The starting design was a 126-residue nanobody, modelled with its third binding loop, CDR3, lying against a nuclear transport factor 2 family protein from Sphingobacteriaceae.

The target sequence was: MSTLNEQQAAEQLLSGYAEVLNAANTALIPSFYTHDGAFMPDGFKTLTKKDLDNAGGKYLKNTGFKIKYAIISVTITPEYTFIDATAQTTAVSVGKKEEANLSSRDFFVLRKEGSDWKIFRYLFNRTQN

The nanobody began as: QVQLVETGGGLVQPGGSLRLSCTASGFTFSLYYMRWVRQAPGKGLEWLSGISRSGGSATYADSVKGRFTISRDNAKNTLYLQMNSLQPDDTAVYFCAAVDGDDDDIFSLIYSEDYWGQGTQVTVSS

The two are predicted to dock like this:
């Protein structure tokens, strides 16, 4: 079994997800998730794929939001792939009119739907250095 | 220096009422969406209510809808929570928070920098 191809697929999934966020193309976000997938952001309720269908792009666009993931490790099993990552975000704060930065520890659990790895669970916690 | 200070908590009997205040300084209050959140003993944070920057639109969690009213006075940099028909399971520390963005844009709520108060204790017991 080749883990190199699966690691490349995981990296491509995260870069594609970042591209969607960075383009504020939020209509595409649900397509990254399994039908029963969930997003668990720091300090906020769990968001289902259906909740993400209704997400707007106004904040991402108006602040010039950018996110960049850095993969720490990828663990591949027959059913699931686990990704440990960090993320850095930047945006221009509307209230302060200054650039705001956020660092996080990000964890993804991927599961196949058909031939594609998709996000089954994604959570992050904010970090401070 | 950013500061949010909650006041108005205390001990109240079941069925009673309290009005919480949250006074803001160190930032332009009228540019922030505001919310109330509580933490009951041994539990996680529970979002209760949010209010638009102008005060023209408010939302509520099902658990408090009809009993709690959020409002704001931008001239006084103050957010309010009127709590009626209080029950023992409303016992919690109540926090106000400022969010840079609108409530109906979930990415604002997820990624924007939040300011939080230190909280005020509300205890409902007979």
């Amino acid at each position: 079994m080749s883990t190199l191809n699966e690691q490349q697929a995981a990296e491509q999934l995260l870069s594609g997800y970042a591209e969607v966020l960075n383009a504020a193309n939020t209509a595409l976000i649900p397509s990254f998730y399994t039908h029963d997938g969930a997003f668990m952001p720091d300090g906020f309720k769990t968001l289902t794929k259906k909740d993400l269908d209704n997400a707007g792009g106004k904040y991402l666009k108006n602040t010039g939001f950018k996110i960049k993931y850095a993969i720490i490790s990828v663990t591949i099993t027959p059913e699931y792939t686990f990704i440990d990552a960090t993320a850095q975000t930047t945006a221009v704060s509307v209230g302060k009119k200054e650039e705001a930065n956020l660092s996080s520890r990000d964890f993804f659990v991927l599961r196949k739907e058909g031939s594609d790895w998709k996000i089954f669970r994604y959570l992050f916690n904010r970090t401070q250095n | 220096q950013v500061q949010l200070v909650e006041t108005g908590g205390g001990l109240v009997q079941p069925g009673g009422s309290l009005r919480l205040s949250c006074t803001a300084s160190g930032f332009t209050f009228s540019l922030y969406y505001m919310r109330w959140v509580r933490q009951a003993p041994g539990k996680g944070l529970e979002w209760l209510s949010g209010i638009s920057r102008s005060g023209g639109s408010a939302t509520y969690a099902d658990s408090v809808k009809g009993r709690f009213t959020i409002s704001r006075d931008n001239a006084k940099n103050t957010l309010y929570l009127q709590m009626n028909s209080l029950q023992p399971d409303d016992t919690a520390v109540y926090f106000c928070a400022a969010v840079d963005g609108d409530d109906d844009d979930i990415f604002s709520l997820i990624y924007s920098e939040d300011y939080w108060g230190q909280g005020t204790q509300v205890t409902v017991s007979s």

Numbering runs sequentially along each chain rather than by an antibody scheme, and residues belong to the nanobody unless marked as the target's. Phe107 sat among target Leu21, Thr26, Ala55 and Leu60. Leu109, Ile110 and Tyr111 covered a largely aromatic surface that included target Phe39, Phe44, Tyr59, Phe65 and Phe124, while Asp100 and Asp105 supplied hydrogen bonds.

Nothing here was measured: the structures were predicted, and the effect of every change was inferred from those predictions. Each step made substitutions in the best design so far, which I will call the working design.

The first step changed arginine 53 to isoleucine, isoleucine 106 to glutamine and phenylalanine 107 to tyrosine, and scored far below the start. Arg53 had only grazed target Val94, whereas Ile106 and Phe107 had both rested on target Ala55. Making that pair more polar may have hurt, but the variant could not be placed reliably, and no single substitution could be blamed.

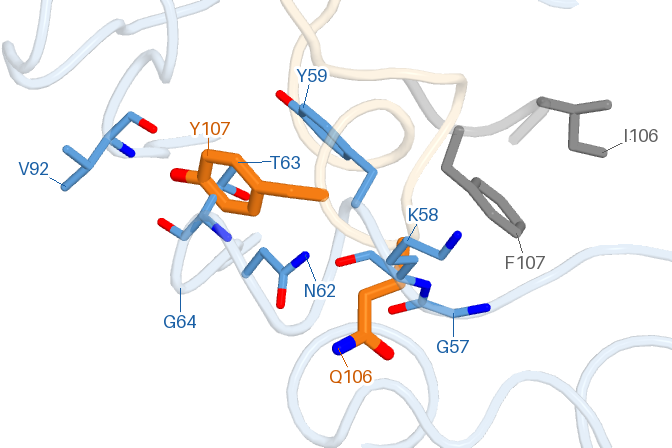
Phenylalanine 107 to tyrosine and isoleucine 106 to glutamine, overlaid on the earlier pose, with old side chains gray, new ones orange and target residues, including Lys58 and Tyr59, blue. Dashes in these pictures mark polar contacts in a single prediction; the text follows the consensus of the predictions, so the two can differ.

Pairing phenylalanine 107 to tyrosine with serine 108 to arginine scored about level with the start, which remained the working design. The tyrosine kept the same neighbours, and the arginine lay against target Tyr59 as the serine had. Elsewhere, Leu31 reached target Val94, while hydrogen bonds to the backbone of target Gly95 and Lys58 disappeared.

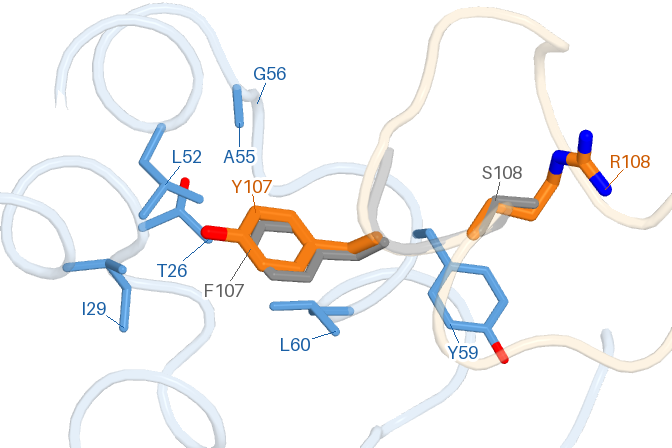
Phenylalanine 107 to tyrosine and serine 108 to arginine, near target Thr26, Ala55 and Tyr59.

With aspartate 105 to tyrosine and tyrosine 111 to methionine, the nanobody was predicted to bind more weakly. Asp105 had hydrogen-bonded to the backbone of target Lys58 and Tyr59, and Tyr111 had nestled among the target's aromatic rings. Losing either the carboxylate or the ring could have mattered, though no dependable pose emerged.

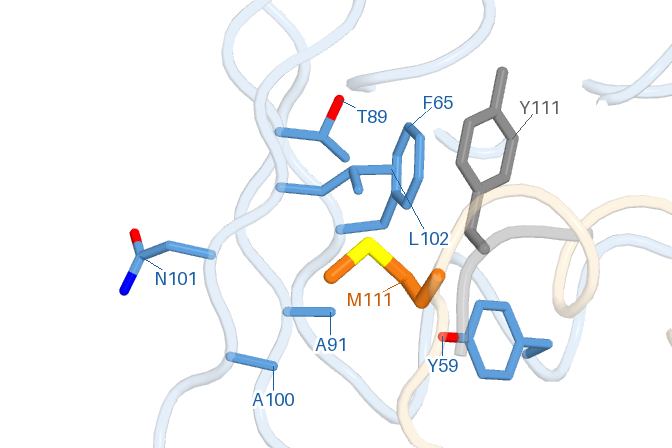
Tyrosine 111 to methionine, near target Tyr59, Phe65 and Thr89.

Next, phenylalanine 107 to tyrosine with glutamate 113 to lysine left predicted binding essentially unchanged, and neither was kept. Tyr107 held the old contacts and added target Gly56, while Tyr111 slipped off target Thr89. Position 113 stayed peripheral, brushing target Lys96 before and target Ala100 and Leu102 afterwards, perhaps explaining why a charge reversal was tolerated.

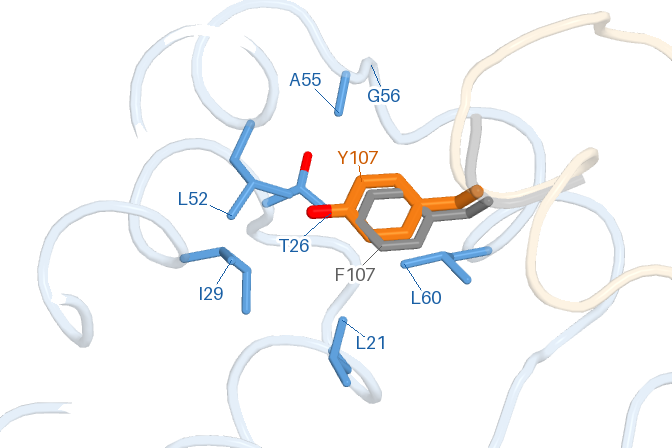
Phenylalanine 107 to tyrosine, among target Leu21, Thr26, Gly56 and Leu60.

Changing aspartate 105 to glutamate, leucine 109 to aspartate and isoleucine 110 to asparagine scored below the working design. Leu109 had touched target Phe44, and Ile110 had covered target Phe39, Pro41 and Phe124. Polar groups are costly to bury on such oily surfaces, and the longer glutamate may have disturbed the hydrogen bonds at 105, but the new pose was too uncertain to check either idea.

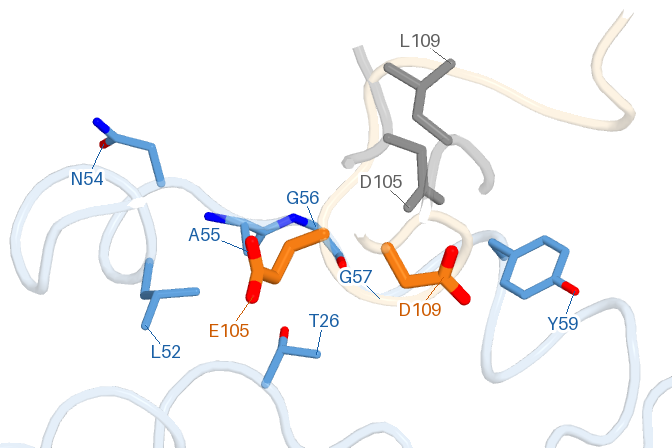
Aspartate 105 to glutamate and leucine 109 to aspartate, overlaid on the earlier pose, with target Ala55, Gly56 and Tyr59.

The sixth step, isoleucine 106 to tyrosine with tyrosine 111 to phenylalanine, was predicted to bind far more tightly and became the working design. Where isoleucine had met only target Ala55, Tyr106 also spread over target Phe44, Lys45 and Leu47, hydrogen-bonding to that lysine and pairing backbones with the alanine. Phe111 stayed in the aromatic cluster, its backbone bonding to target Tyr59. Arg35 and Trp47 engaged the target's Gly43 loop, while Asp100 let go of target Ser93 and Val94. The broader reach at 106 was a plausible cause, although the substitutions were never separated.

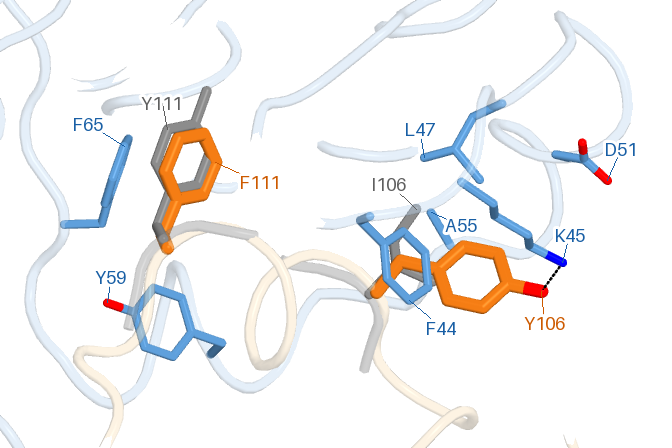
Isoleucine 106 to tyrosine and tyrosine 111 to phenylalanine, with target Phe44, Lys45, Tyr59 and Phe65.

On that background, serine 108 to isoleucine with serine 112 to leucine scored far below the working design. Ser108 had sat against target Tyr59, and Ser112 had skimmed target Tyr59 and Arg126. The variant found no convincing placement, possibly because branched, greasy side chains did not fit the loop's shape.

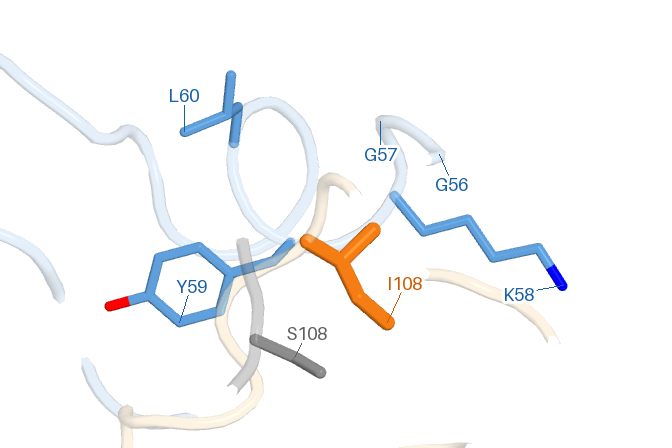
Serine 108 to isoleucine, overlaid on the earlier pose, beside target Lys58 and Tyr59.

Arginine 35 to glutamine with tyrosine 115 to glutamate was predicted to bind far more weakly. Glu115 formed a salt bridge with target Lys96, on which the tyrosine had merely leaned. However, Gln35 lost the arginine's hydrogen bond to the backbone of target Gly43, and Trp47 left that glycine too. The grip on this loop seemed to matter more than the new charge pair.

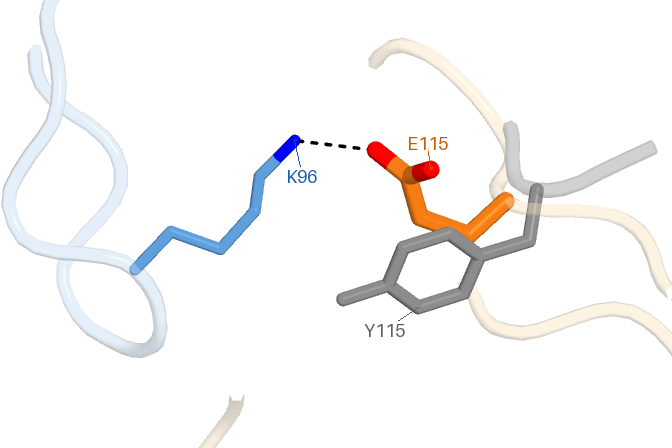
Tyrosine 115 to glutamate, beside target Lys96.

A lone substitution, phenylalanine 107 to asparagine, scored far below the working design. The ring had filled a mostly hydrophobic pocket that included target Ile29, Ala55, Tyr59 and Leu60. A small polar amide probably could not replace it, and no trustworthy pose remained.

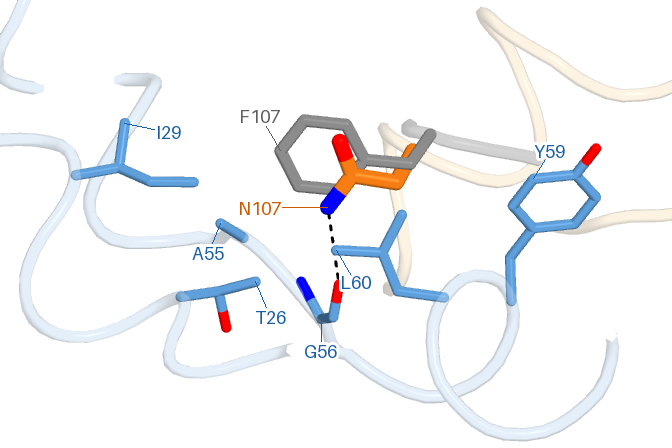
Phenylalanine 107 to asparagine, with target Ile29, Tyr59 and Leu60.

Phenylalanine 107 to tyrosine, now with isoleucine 110 to leucine, was predicted to bind more weakly. Tyr107 lost target Ile29. Leu110 kept the backbone hydrogen bond to target Arg126 but traded target Phe124 for Phe39, and Phe111 also lost target Phe124. Since tyrosine had been tolerated earlier, suspicion fell on leucine's different branching, though the background had changed as well.

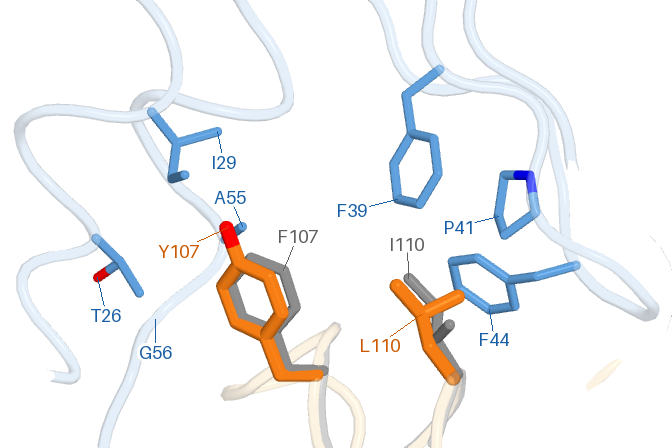
Phenylalanine 107 to tyrosine and isoleucine 110 to leucine, with target Ile29, Phe39 and Phe44.

Then came serine 112 to glycine, which scored far below the working design. The serine's light touch on target Tyr59 and Arg126 vanished and Ile110 left target Phe124, but other contacts appeared, so the contacts explained the size of the drop poorly. Glycine may have made the loop too flexible.

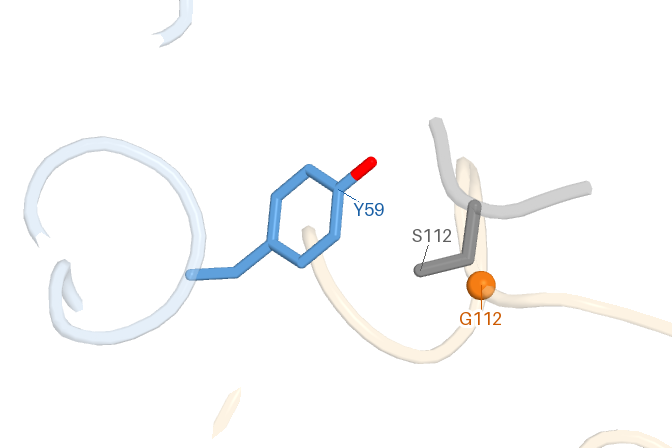
Serine 112 to glycine, beside target Tyr59.

Changing phenylalanine 111 to valine gave far weaker predicted binding. The ring had lain against target Tyr59, Phe65 and Phe124. Valine was presumably too short to span that cluster, although the variant's position was too doubtful to show new contacts.

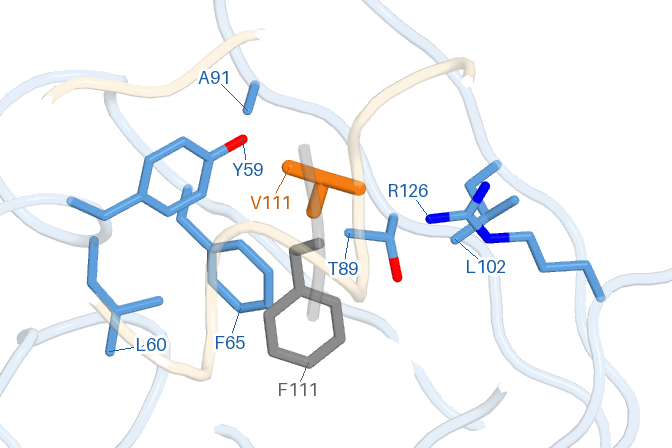
Phenylalanine 111 to valine, with target Tyr59, Phe65 and Thr89.

Serine 108 to tyrosine, on its own, scored far below the working design. The small serine had fitted against target Tyr59, and the variant had no well-defined pose. Size alone was an incomplete explanation, because arginine had been tolerated in the second step. A flexible chain may bend away where a rigid ring or a branched isoleucine cannot.

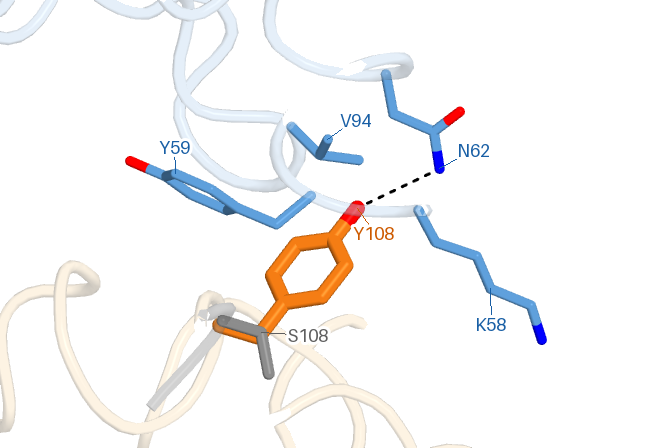
Serine 108 to tyrosine, near target Lys58, Tyr59 and Asn62.

Leucine 109 to isoleucine was predicted to bind more tightly and was carried forward. Both isomers rested on target Phe44, but now Tyr33 joined them there, and Trp47 hydrogen-bonded to the backbone of target Gly43. Moving the side chain's branch point may have let this target loop settle closer to the nanobody.

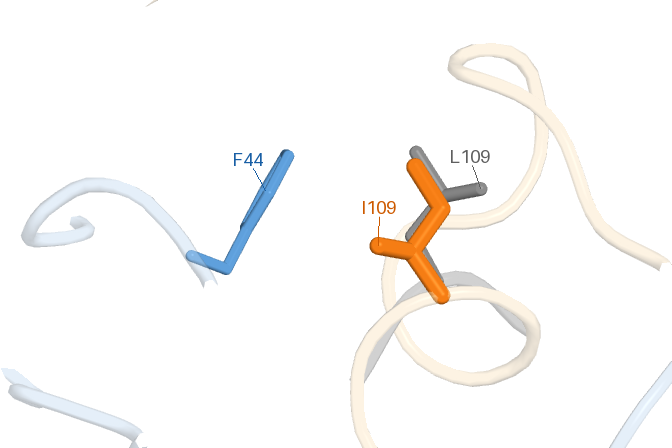
Leucine 109 to isoleucine, beside target Phe44.

The next step combined aspartate 100 to glutamine, phenylalanine 107 to tryptophan and tyrosine 115 to glutamate. It scored above the working design, and all three were kept. The larger ring at 107 gave up target Thr26 but reached target Leu21, Phe39, Leu52 and Tyr59, and hydrogen-bonded to the backbone of target Gly56. Positions 100 and 115 had no stable target contact just before or after the change, so fuller occupation of the pocket was the likeliest explanation, though tryptophan was not tested alone.

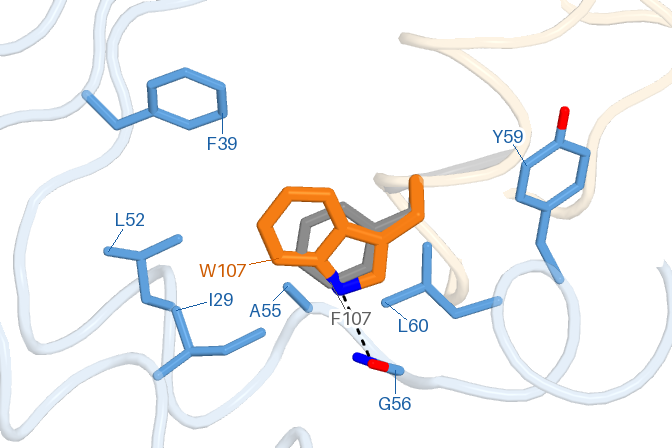
Phenylalanine 107 to tryptophan, among target Ile29, Phe39, Leu52 and Gly56.

Together, phenylalanine 111 to tyrosine, serine 112 to arginine and aspartate 114 to glutamate scored below the new working design. Tyr111 kept the same partners, Arg112 settled on target Tyr59, and Glu114 preserved the aspartate's salt bridge with target Arg126. These contacts did not account for the decline.

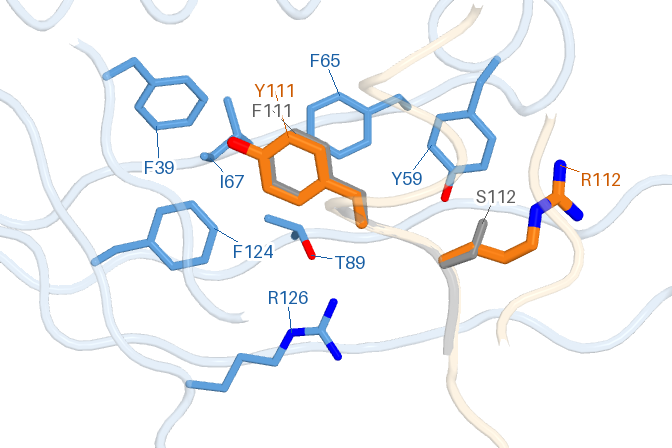
Phenylalanine 111 to tyrosine and serine 112 to arginine, with target Tyr59, Phe65 and Arg126.

With tryptophan 107 to tyrosine and serine 112 to isoleucine, the design was predicted to bind far more weakly. The smaller ring lost target Leu21, Ile29, Phe39, Leu52 and Tyr59, along with the hydrogen bond to target Gly56. Ile112 pressed on target Tyr59 while Phe111 lost touch with it, so both an emptier pocket and a disturbed loop may have contributed.

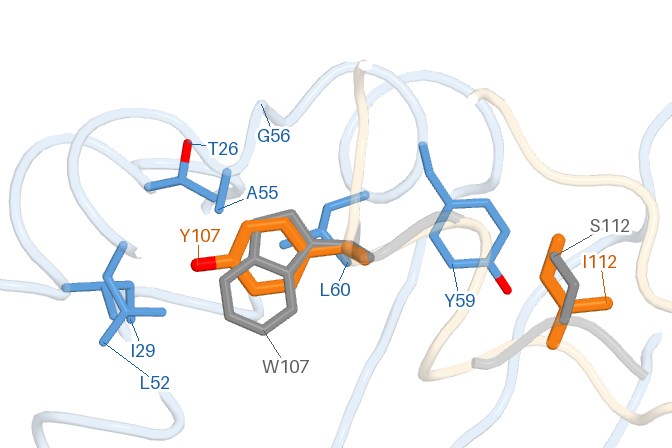
Tryptophan 107 to tyrosine and serine 112 to isoleucine, with target Ile29, Leu52 and Tyr59.

Tyrosine 33 to aspartate scored far below the working design. The ring's contact with target Phe44 went unreplaced, and Arg35 and Trp47 lost their hydrogen bonds to target Gly43. The nanobody's Leu45 instead paired backbones with target Gly43 and Lys45, suggesting that the binder had shifted without its aromatic support.

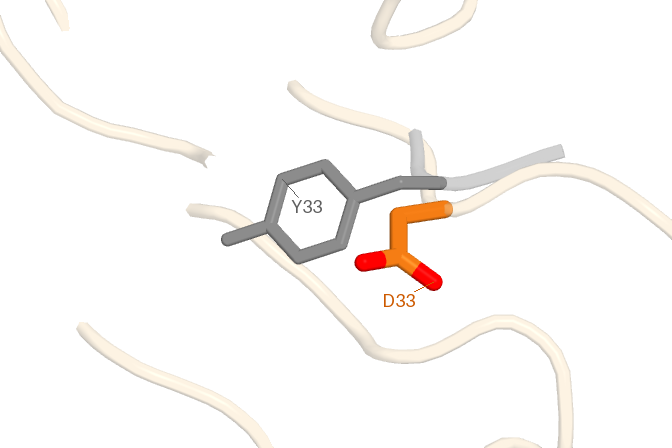
Tyrosine 33 to aspartate, with the old binder overlaid on the new pose and no target residue close enough to draw.

The best design overall came from the fifteenth step. It carried aspartate 100 to glutamine, isoleucine 106 to tyrosine, phenylalanine 107 to tryptophan, leucine 109 to isoleucine, tyrosine 111 to phenylalanine and tyrosine 115 to glutamate. It was predicted to bind far more tightly than the start, with a confidently modelled interface.

Its sequence was: QVQLVETGGGLVQPGGSLRLSCTASGFTFSLYYMRWVRQAPGKGLEWLSGISRSGGSATYADSVKGRFTISRDNAKNTLYLQMNSLQPDDTAVYFCAAVQGDDDDYWSIIFSEDEWGQGTQVTVSS

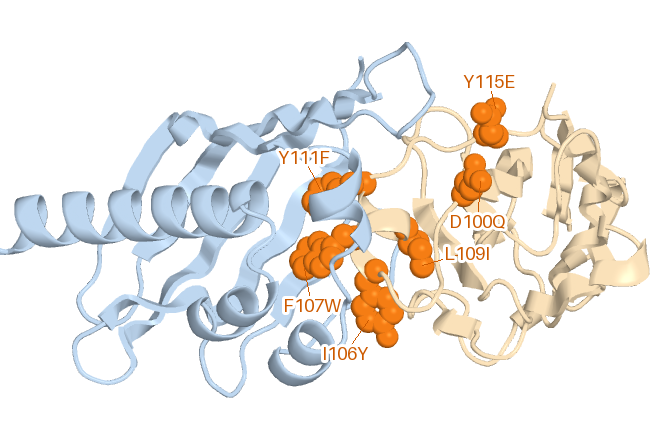
The whole final complex, with the target pale blue, the binder pale orange and side chains that differ from the start as orange spheres.

So what did this target want from a binder? The predictions favored an aromatic, hydrophobic CDR3, with tryptophan at 107 filling the pocket by target Ile29 and Leu52, tyrosine at 106 bridging target Phe44 and Ala55, and phenylalanine at 111 among target Tyr59, Phe65 and Phe124. Isoleucines at 109 and 110 covered target Phe44 and its surroundings, and 109 was the only position where a gain was isolated. Around that core, Tyr33, Arg35 and Trp47 held the target's Gly43 and Phe44, Asp105 bonded to target backbone, and Asp114 paired with target Arg126.

The predictions disfavored small or strongly polar replacements in that core, an aspartate at 33 and a rigid, bulky side chain at 108. They also favored leaving Ser112 alone: it scarcely met the target, yet every variant that replaced it scored lower.